Shaping a nanobody against a STAS/SEC14 domain protein

A phenylalanine sits on a strand of this target, a STAS/SEC14 domain-containing protein from Cytophagales, at a site that combines greasy side chains with polar loops and a helix. The binder is a nanobody, numbered sequentially along its chain. Every structure and outcome here is a computed prediction, with no lab measurement behind it.

Target: MILLEKSKGVLEYDESTPCVIGRFTGFMKSDEFRAFLLKGLEYCIQYKPEGKDIMWLADTRSHSVQQKEDTDWVATHWNPKALEAGIRYVAFIVPENVFGEMAVKNYMNQSTKYGGKTLHIGMFSTANQAKEWFKKEAKVEV

Starting nanobody: QVQLQESGGGLVQAGGSLRLSCAASGNISLFFFMGWYRQAPGKEREFVAAIILGVVKAYADSVKGRFTISRDNAKNTVYLQMNSLKPEDTAVYYCASHFLTYWGQGTQVTVSS

Folding the sequences together gives this model.
């Protein structure tokens, strides 16, 4: 389901996962980039099931180069806000050649802490791989 | 234009250490992807290490445990710490960013017996 469509990005919801998908389709200025990510987080909060996780899935396969200040903002502002809102799973779809040249599987993940909470980060060559990862990894915490 | 500049190459004895640096020109982020690749004469370019999303680290099996990739966000620079160097590590080392769209010119690493 398309939630928002702009010339440089699209936000979609997949209830079967569940996830909100942010597709980057062109260069975004800092205000556009930050507004797009904040709107994506707003939809994640809106569609997050009670007591269950939702994934933020960033499709970066066509993403333009981003300024350092914007990626610093993600780390210092967006990620903490996502964790505060109960978001625990973030995935990225990247061009397949990233994995092929690395001679590794087309999947990587790591956990990062922000204020004692863990954000699980995964990287994949397809949306389906990210969704399968989320479905396997996400559980109601005991 | 984004330009990547490697530095820190040189001649070193087997068992020695070197630290390579990759700096981006301008204010372009190395956050999403930065990778180290190497090419020995007569061989294909091969993957060495990558740092992805500022946090996810991957290594080729041949360097795992000896090489460490790291990022200095303040300097917009990524490092490759190479320890326990072997003659087989002799190559030109390249950094690449933005999912392999941008490449540096390379820095020579030579490991003598």
């Amino acid at each position: 389901m398309i939630l928002l469509e702009k010339s440089k990005g699209v936000l979609e919801y997949d209830e079967s996962t569940p996830c909100v998908i942010g597709r980057f389709t062109g260069f975004m200025k800092s205000d556009e980039f930050r507004a797009f990510l904040l709107k994506g987080l707003e939809y994640c909060i809106q569609y997050k099931p009670e007591g269950k996780d939702i994934m933020w899935l960033a499709d970066t396969r066509s993403h333009s180069v981003q300024q350092k200040e914007d990626t610093d903002w993600v780390a210092t502002h967006w990620n903490p806000k996502a964790l505060e809102a109960g978001i625990r799973y973030v995935a990225f779809i990247v061009p397949e050649n990233v994995f092929g040249e690395m001679a590794v599987k087309n999947y990587m993940n790591q956990s990062t802490k922000y204020g004692g909470k863990t954000l699980h980060i995964g990287m994949f060559s397809t949306a389906n791989q990210a969704k399968e990862w989320f479905k396997k990894e996400a559980k109601v915490e005991v | 234009q984004v330009q990547l500049q490697e530095s820190g190459g040189g001649l070193v004895q087997a068992g020695g250490s070197l630290r390579l640096s990759c700096a981006a020109s301008g204010n372009i982020s190395l956050f999403f992807f930065m990778g180290w690749y190497r090419q020995a004469p007569g061989k294909e370019r091969e993957f060495v290490a990558a740092i992805i999303l500022g946090v996810v680290k991957a290594y080729a099996d041949s360097v795992k445990g000896r090489f460490t990739i790291s990022r200095d966000n303040a300097k917009n620079t990524v490092y490759l710490q190479m320890n326990s160097l072997k003659p087989e590590d002799t190559a030109v080392y390249y950094c690449a960013s933005h999912f392999l769209t941008y490449w540096g010119q390379g820095t020579q690493v030579t490991v003598s017996s």

Each mutant is compared with the parent sequence, meaning the best design so far.

Q: Does Ile52→Tyr/Val56→Ala/Leu100→Tyr impair binding?

A: Yes, predicted binding is impaired, and no reliable pose emerges. In the parent's CDR2, Ile52 rests on target Met102 and Met123, and Val56 on target Met108. Leu100 in CDR3 lies against target Glu101. Adding bulk in two places and removing it in another could spoil the fit, but the blame can't be assigned.

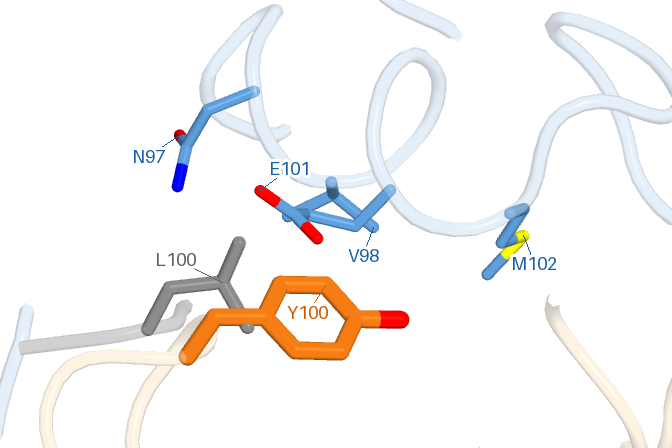
Leu100→Tyr near target Val98, Glu101 and Met102, with the old side chain gray, the new one orange and the target blue. Dashes in these pictures mark polar contacts in a single prediction; some don't hold up in repeat predictions, and the text doesn't count them.

Q: Does Ala58→Gly sacrifice binding strength?

A: Yes, modelled strength drops. The methyl group of Ala58 in CDR2 meets target Met108, which glycine hardly reaches. The binder shifts, gaining a salt bridge from its Arg71 to target Asp72 but losing CDR1's backbone hydrogen bonds to target Gln66 and Lys68. That methyl may help seat the whole nanobody.

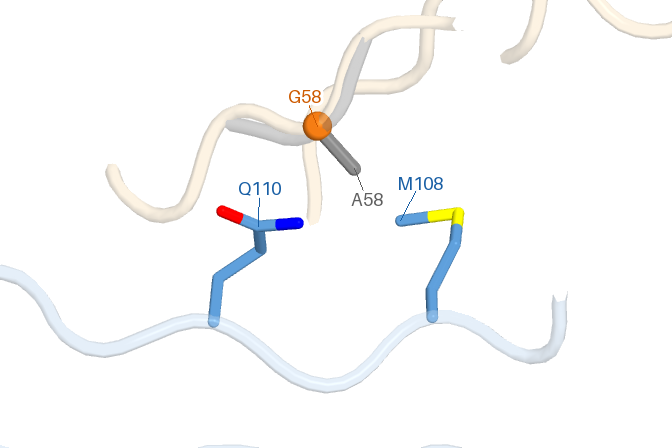
Ala58→Gly by target Met108 and Gln110, with the old binder overlaid on the new pose.

Q: Is binding impaired by Ala50→Tyr?

A: Yes, in the prediction, and the binder finds no dependable position. Ala50 in CDR2 only grazes target Met102. There is probably too little room here for a tyrosine ring.

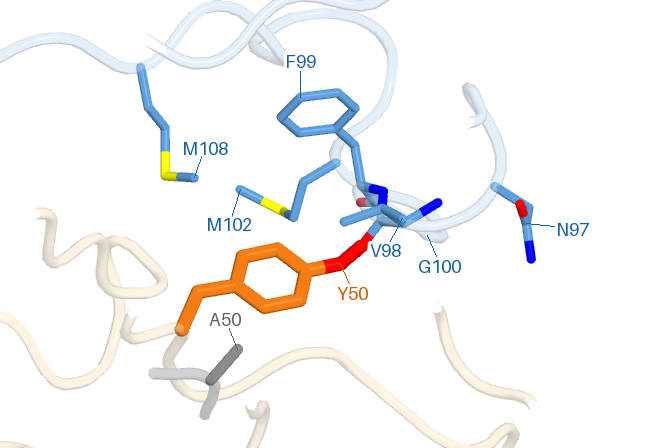
Ala50→Tyr near target Val98, Phe99, Met102 and Met108.

Q: True or false: with Phe31→Ile/Phe32→Trp, the binder no longer binds as well as the parent.

A: True, it is expected to bind less well, and its placement becomes uncertain. Both CDR1 phenylalanines lean on target Thr71 in the helix, and Phe32 also meets target His63. Losing one ring, enlarging the other, or both could be responsible.

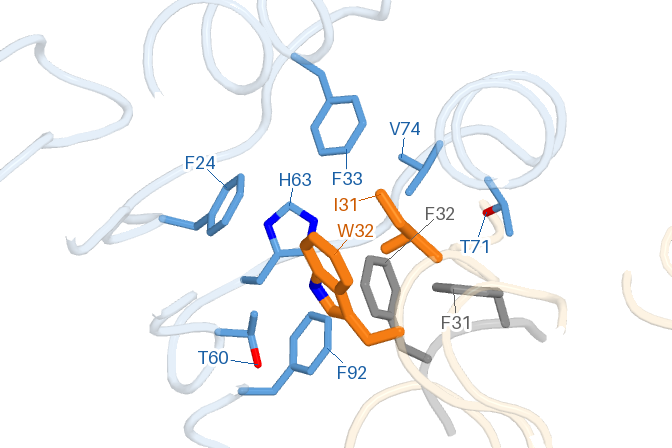
Phe31→Ile/Phe32→Trp near target His63, Thr71 and Phe92.

Q: Does Val55→Ser impair binding?

A: No, predicted binding is about the same. Val55 in CDR2 only brushes target Gln110, Thr112 and Ile121, whereas serine hydrogen-bonds to Gln110. Binder Phe32 and Val56 gain packing, while Ala58 leaves target Met108. The trade looks even, and the parent stays.

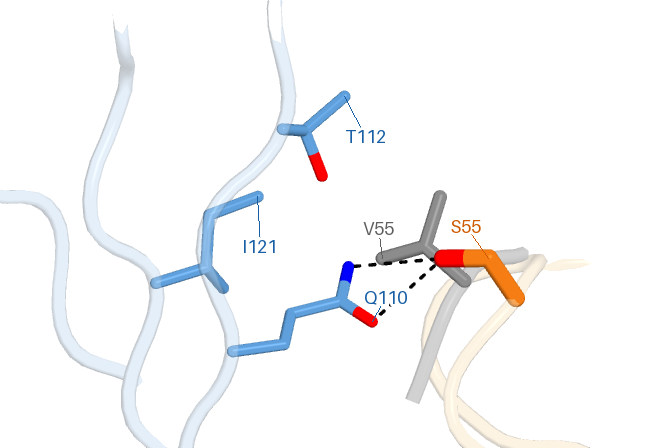
Val55→Ser beside target Gln110, Thr112 and Ile121.

Q: Does Phe32→His/Ala50→Tyr cost binding strength?

A: Yes, computed strength falls, with no trustworthy pose. Histidine puts a more polar ring where Phe32 meets target His63 and Thr71. But Tyr50 unsettles the complex by itself, so this mutant says little about histidine.

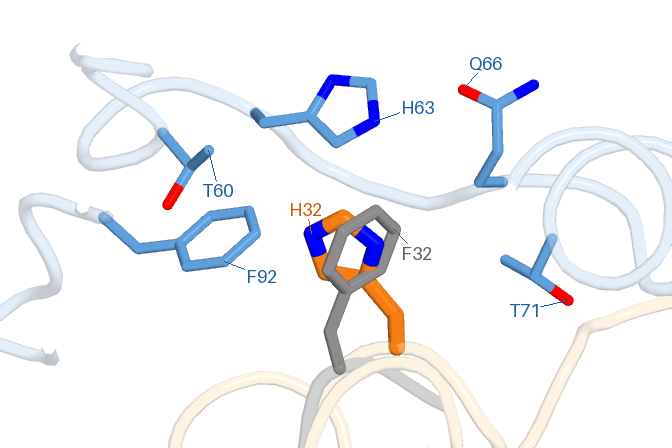
Phe32→His near target Thr60, His63 and Thr71.

Q: Is binding impaired by Ile52→Phe/Leu53→Ile?

A: Not at all, predicted binding is enhanced, and this mutant becomes the parent. Where Ile52 touches target Met102 and Met123, Phe52 reaches Val98, Met108 and Met123. Ile53 keeps leucine's contact with target Phe92 and adds Ile121.

Together they plausibly cover the greasy strands better. That seems to outweigh losses elsewhere, including the hydrogen bonds from binder Asn73 to target Asp72 and from binder His98 to the backbone of target His63.

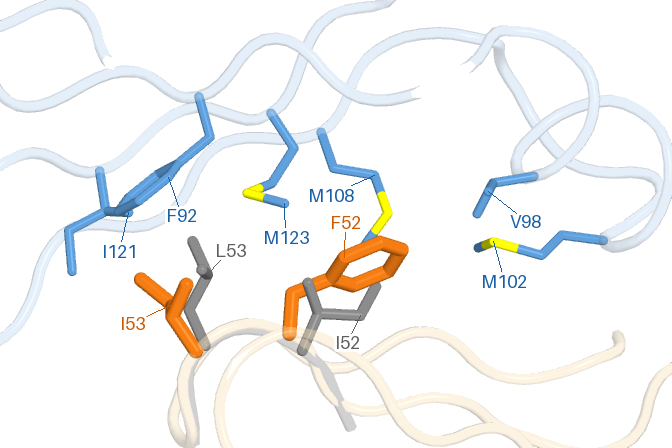
Ile52→Phe/Leu53→Ile among target Phe92, Val98, Met108, Ile121 and Met123.

Q: True or false: with His98→Gly, binding falls below the parent's.

A: False, it is predicted to bind better, and Gly98 is carried forward. His98 in CDR3, already without its hydrogen bond, lies against target Val65, while glycine just skims target Ser64. Binder Phe47 gains contact with target Phe99, and binder Phe31 leaves target Thr71. The contacts don't clearly explain the gain, though shedding a partly buried polar ring may let the loop settle.

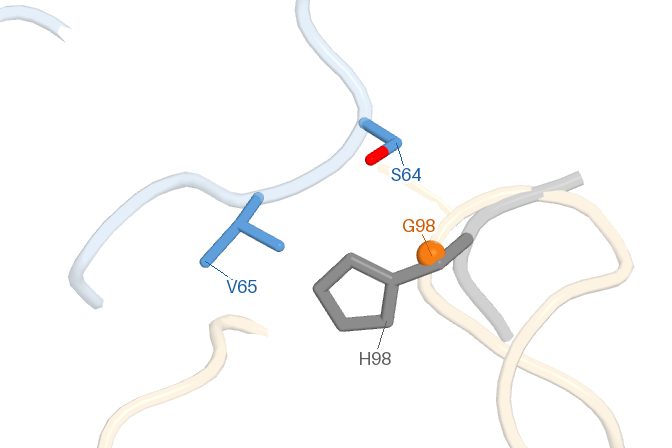
His98→Gly beside target Ser64 and Val65.

Q: Does Ile28→Asn/Phe52→Pro impair binding?

A: Yes, predicted binding is severely impaired, with no convincing pose. Ile28 in CDR1 covers target Val65, and Phe52 now nestles against target Phe92, Val94 and Met123. Asparagine is a polar substitute at a greasy contact, and proline removes the ring while constraining the backbone. Either could do damage.

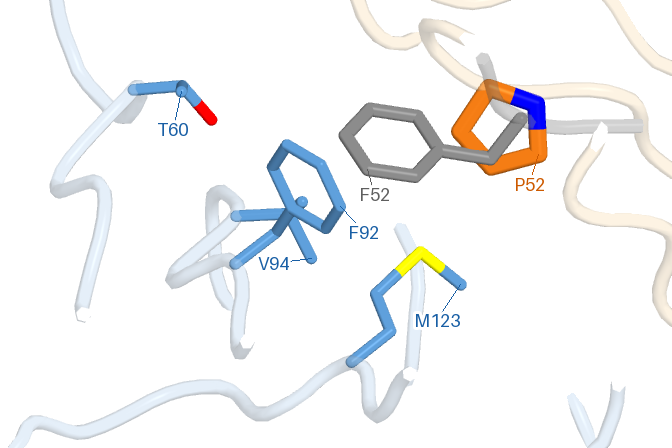
Phe52→Pro near target Phe92, Val94 and Met123.

Q: Does Ser29→Gly/Phe32→Leu/Phe33→Leu sacrifice binding strength?

A: Yes, modelled strength declines, and the binder moves. In CDR1, Gly29 keeps the backbone bond to target Gln66 but gives up serine's hydrogen bond to Thr71 and its packing on Gln67 and Lys68. Leu32 keeps target Thr60 and trades His63 and Gln66 for Phe92. Leu33 holds target Val98 and adds Met123. The new greasy contacts apparently can't replace CDR1's grip on the polar loop and helix.

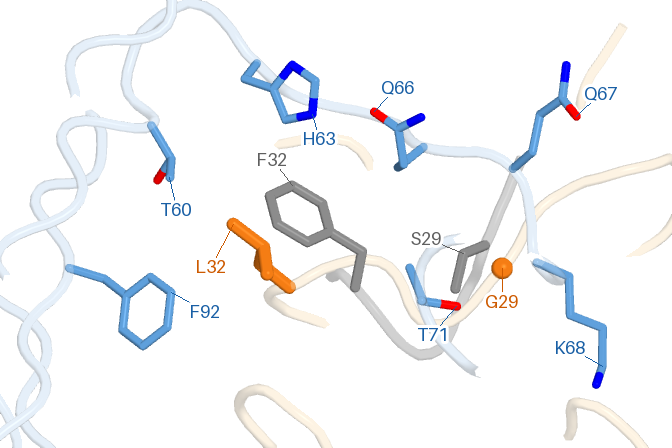
Ser29→Gly/Phe32→Leu near target Thr60, His63, Gln66 and Thr71.

Q: Is binding impaired by Ser29→Leu/Phe31→Leu/Val56→Leu?

A: Yes, it is computed to weaken, in a shifted pose. Neither CDR1 leucine keeps a lasting contact, so Ser29's bonds to target Gln66 and Thr71 disappear, along with Phe31's contact with target Lys68. Leu56 keeps target Ile121 and adds Gly122. The CDR1 losses are the likelier cause, though no change is tested alone.

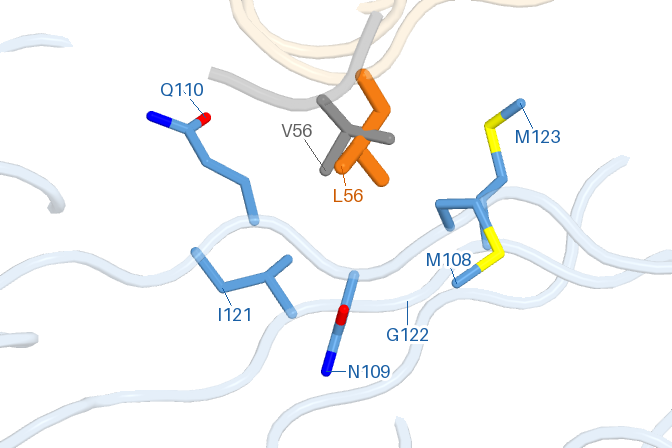
Val56→Leu near target Met108, Ile121 and Gly122.

Q: True or false: with Phe99→Tyr, the binder no longer matches the parent.

A: False, it is expected to bind about as well, and the parent is kept. Binder Phe99 in CDR3 sits against target Ser64, Val94, Pro95 and Val98. Tyrosine keeps the greasy contacts and exchanges Ser64 for Thr60, to which it hydrogen-bonds. That bond may only repay the cost of taking a hydroxyl out of water.

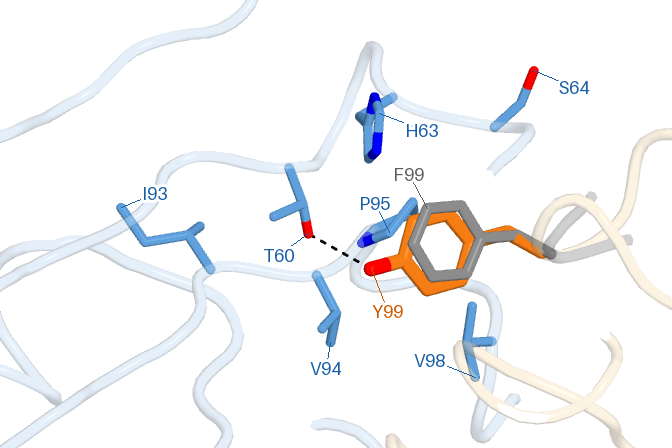
Phe99→Tyr among target Thr60, Val94, Pro95 and Val98.

Q: Does Phe33→Tyr/Ile53→Val/Val56→Ile impair binding?

A: No, predicted binding improves, and this is the new parent. Tyr33 still rests on target Val98 and now hydrogen-bonds to its backbone. Val53 keeps target Phe92 but releases Ile121, while Ile56 extends valine's reach from Ile121 to Met108 and Met123. Elsewhere, binder Asn27 gains a hydrogen bond to target Gln67, and binder Val55 loses one to target Gln110. The new bonds and fuller strand coverage may both help, but the credit can't be divided.

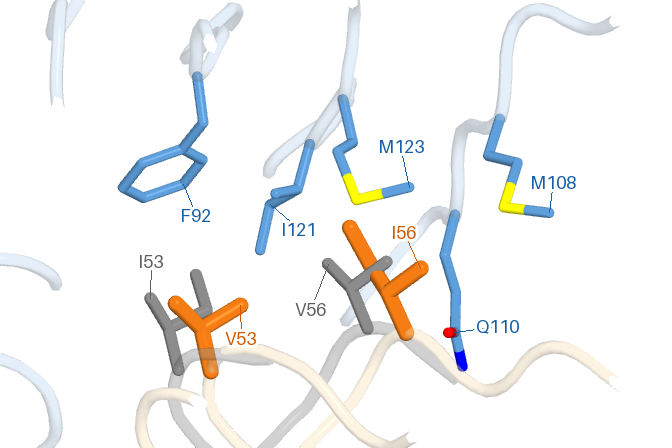
Ile53→Val/Val56→Ile against target Phe92, Met108, Ile121 and Met123.

Q: Does Phe99→Tyr sacrifice binding strength in this parent?

A: No, modelled strength is roughly preserved, and phenylalanine stays. Tyrosine again bonds to target Thr60, this time keeping all the ring's old contacts. However, binder Tyr33 loses its bond to target Val98 and binder Phe47 leaves target Phe99, which may cancel any benefit.

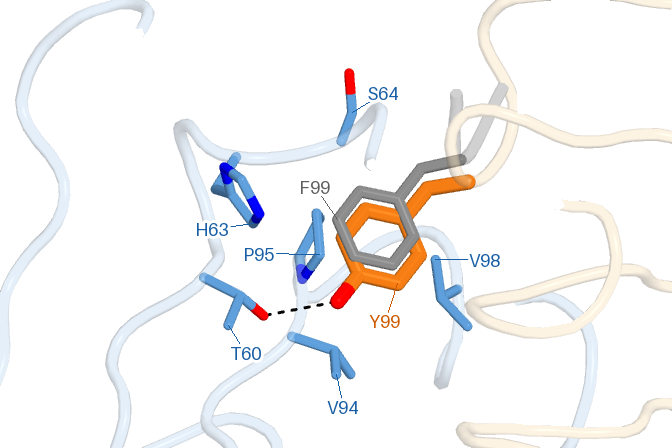
Phe99→Tyr near target Thr60, Ser64, Val94, Pro95 and Val98.

Q: Is binding impaired by Phe52→Val/Ala58→Tyr/Phe99→Met?

A: Yes, predicted binding is much worse, and no credible pose remains. The rings at binder positions 52 and 99, which both touch target Val94, are gone. Meanwhile, tyrosine must fit where little Ala58 meets target Phe99 and Met108. Lost packing and crowding are both plausible causes.

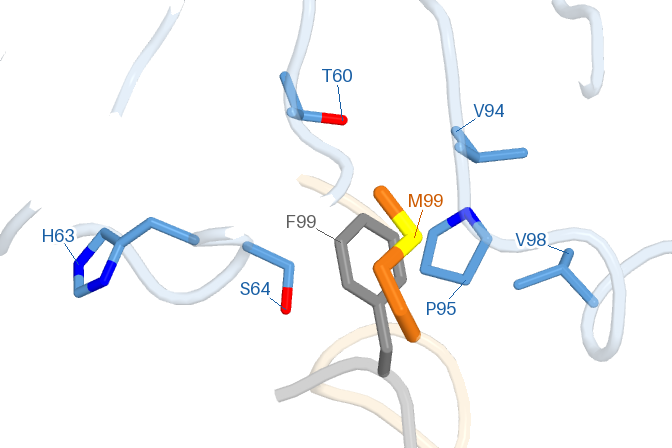
Phe99→Met near target Ser64, Val94, Pro95 and Val98.

Q: True or false: with Ser29→Gly/Phe32→Ile, the binder falls short of the parent.

A: True, it is predicted to bind less well. Gly29 loses serine's bond to target Thr71, and Ile32 keeps target Thr60 and His63 but misses Gln66. The binder shifts, and its Tyr33 and Tyr37 lose their bonds to the backbone of target Val98. A new salt bridge from binder Arg45 to target Glu101 apparently doesn't compensate.

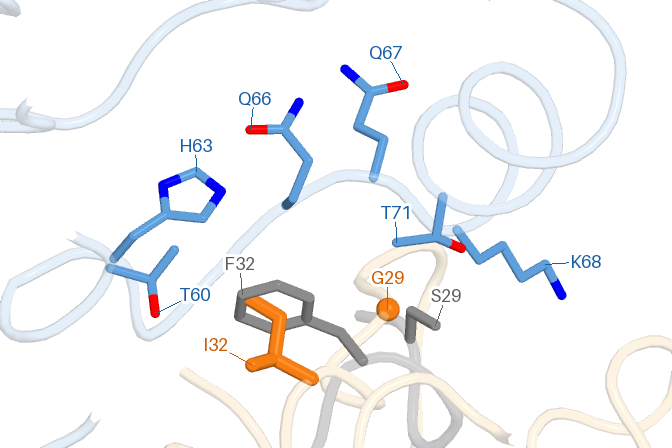
Ser29→Gly/Phe32→Ile near target Thr60, His63, Gln66 and Thr71.

The best design overall carries Phe33→Tyr/Ile52→Phe/Leu53→Val/Val56→Ile/His98→Gly relative to the start. It is predicted to bind far better, with moderate confidence in the modelled interface.

Final nanobody: QVQLQESGGGLVQAGGSLRLSCAASGNISLFFYMGWYRQAPGKEREFVAAIFVGVIKAYADSVKGRFTISRDNAKNTVYLQMNSLKPEDTAVYYCASGFLTYWGQGTQVTVSS

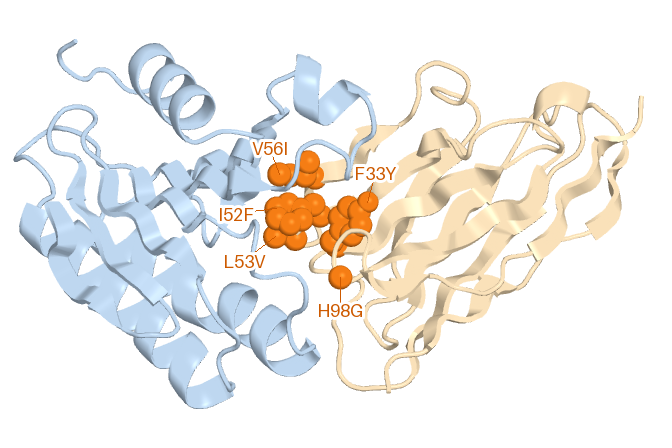
The final complex, with the target pale blue, the binder pale orange and side chains that differ from the start as orange spheres.

So what does this target want? The predictions favor hydrophobic cover for its Phe92, Val94, Met108, Ile121 and Met123, supplied by binder Phe52, Val53 and Ile56. They favor an aromatic ring at binder position 99 against target Val94, Pro95 and Val98, with binder Tyr33 and Tyr37 bonding to the Val98 backbone. Along the target's polar loop and helix, the favored CDR1 has Ser29 bonding to Gln66 and Thr71, Ile28 on Val65, and Phe32 against Thr60, His63 and Gln66.

Small residues suit the binder's positions 50, 58 and 98: alanine at the first two and glycine at the last. Serine at 55 and tyrosine at 99 are tolerated without clear gain. The predictions argue against tyrosine at 50 and glycine at 58. They also discourage replacing Ser29 or Phe32, or shrinking Phe52, although that evidence comes only from combined changes.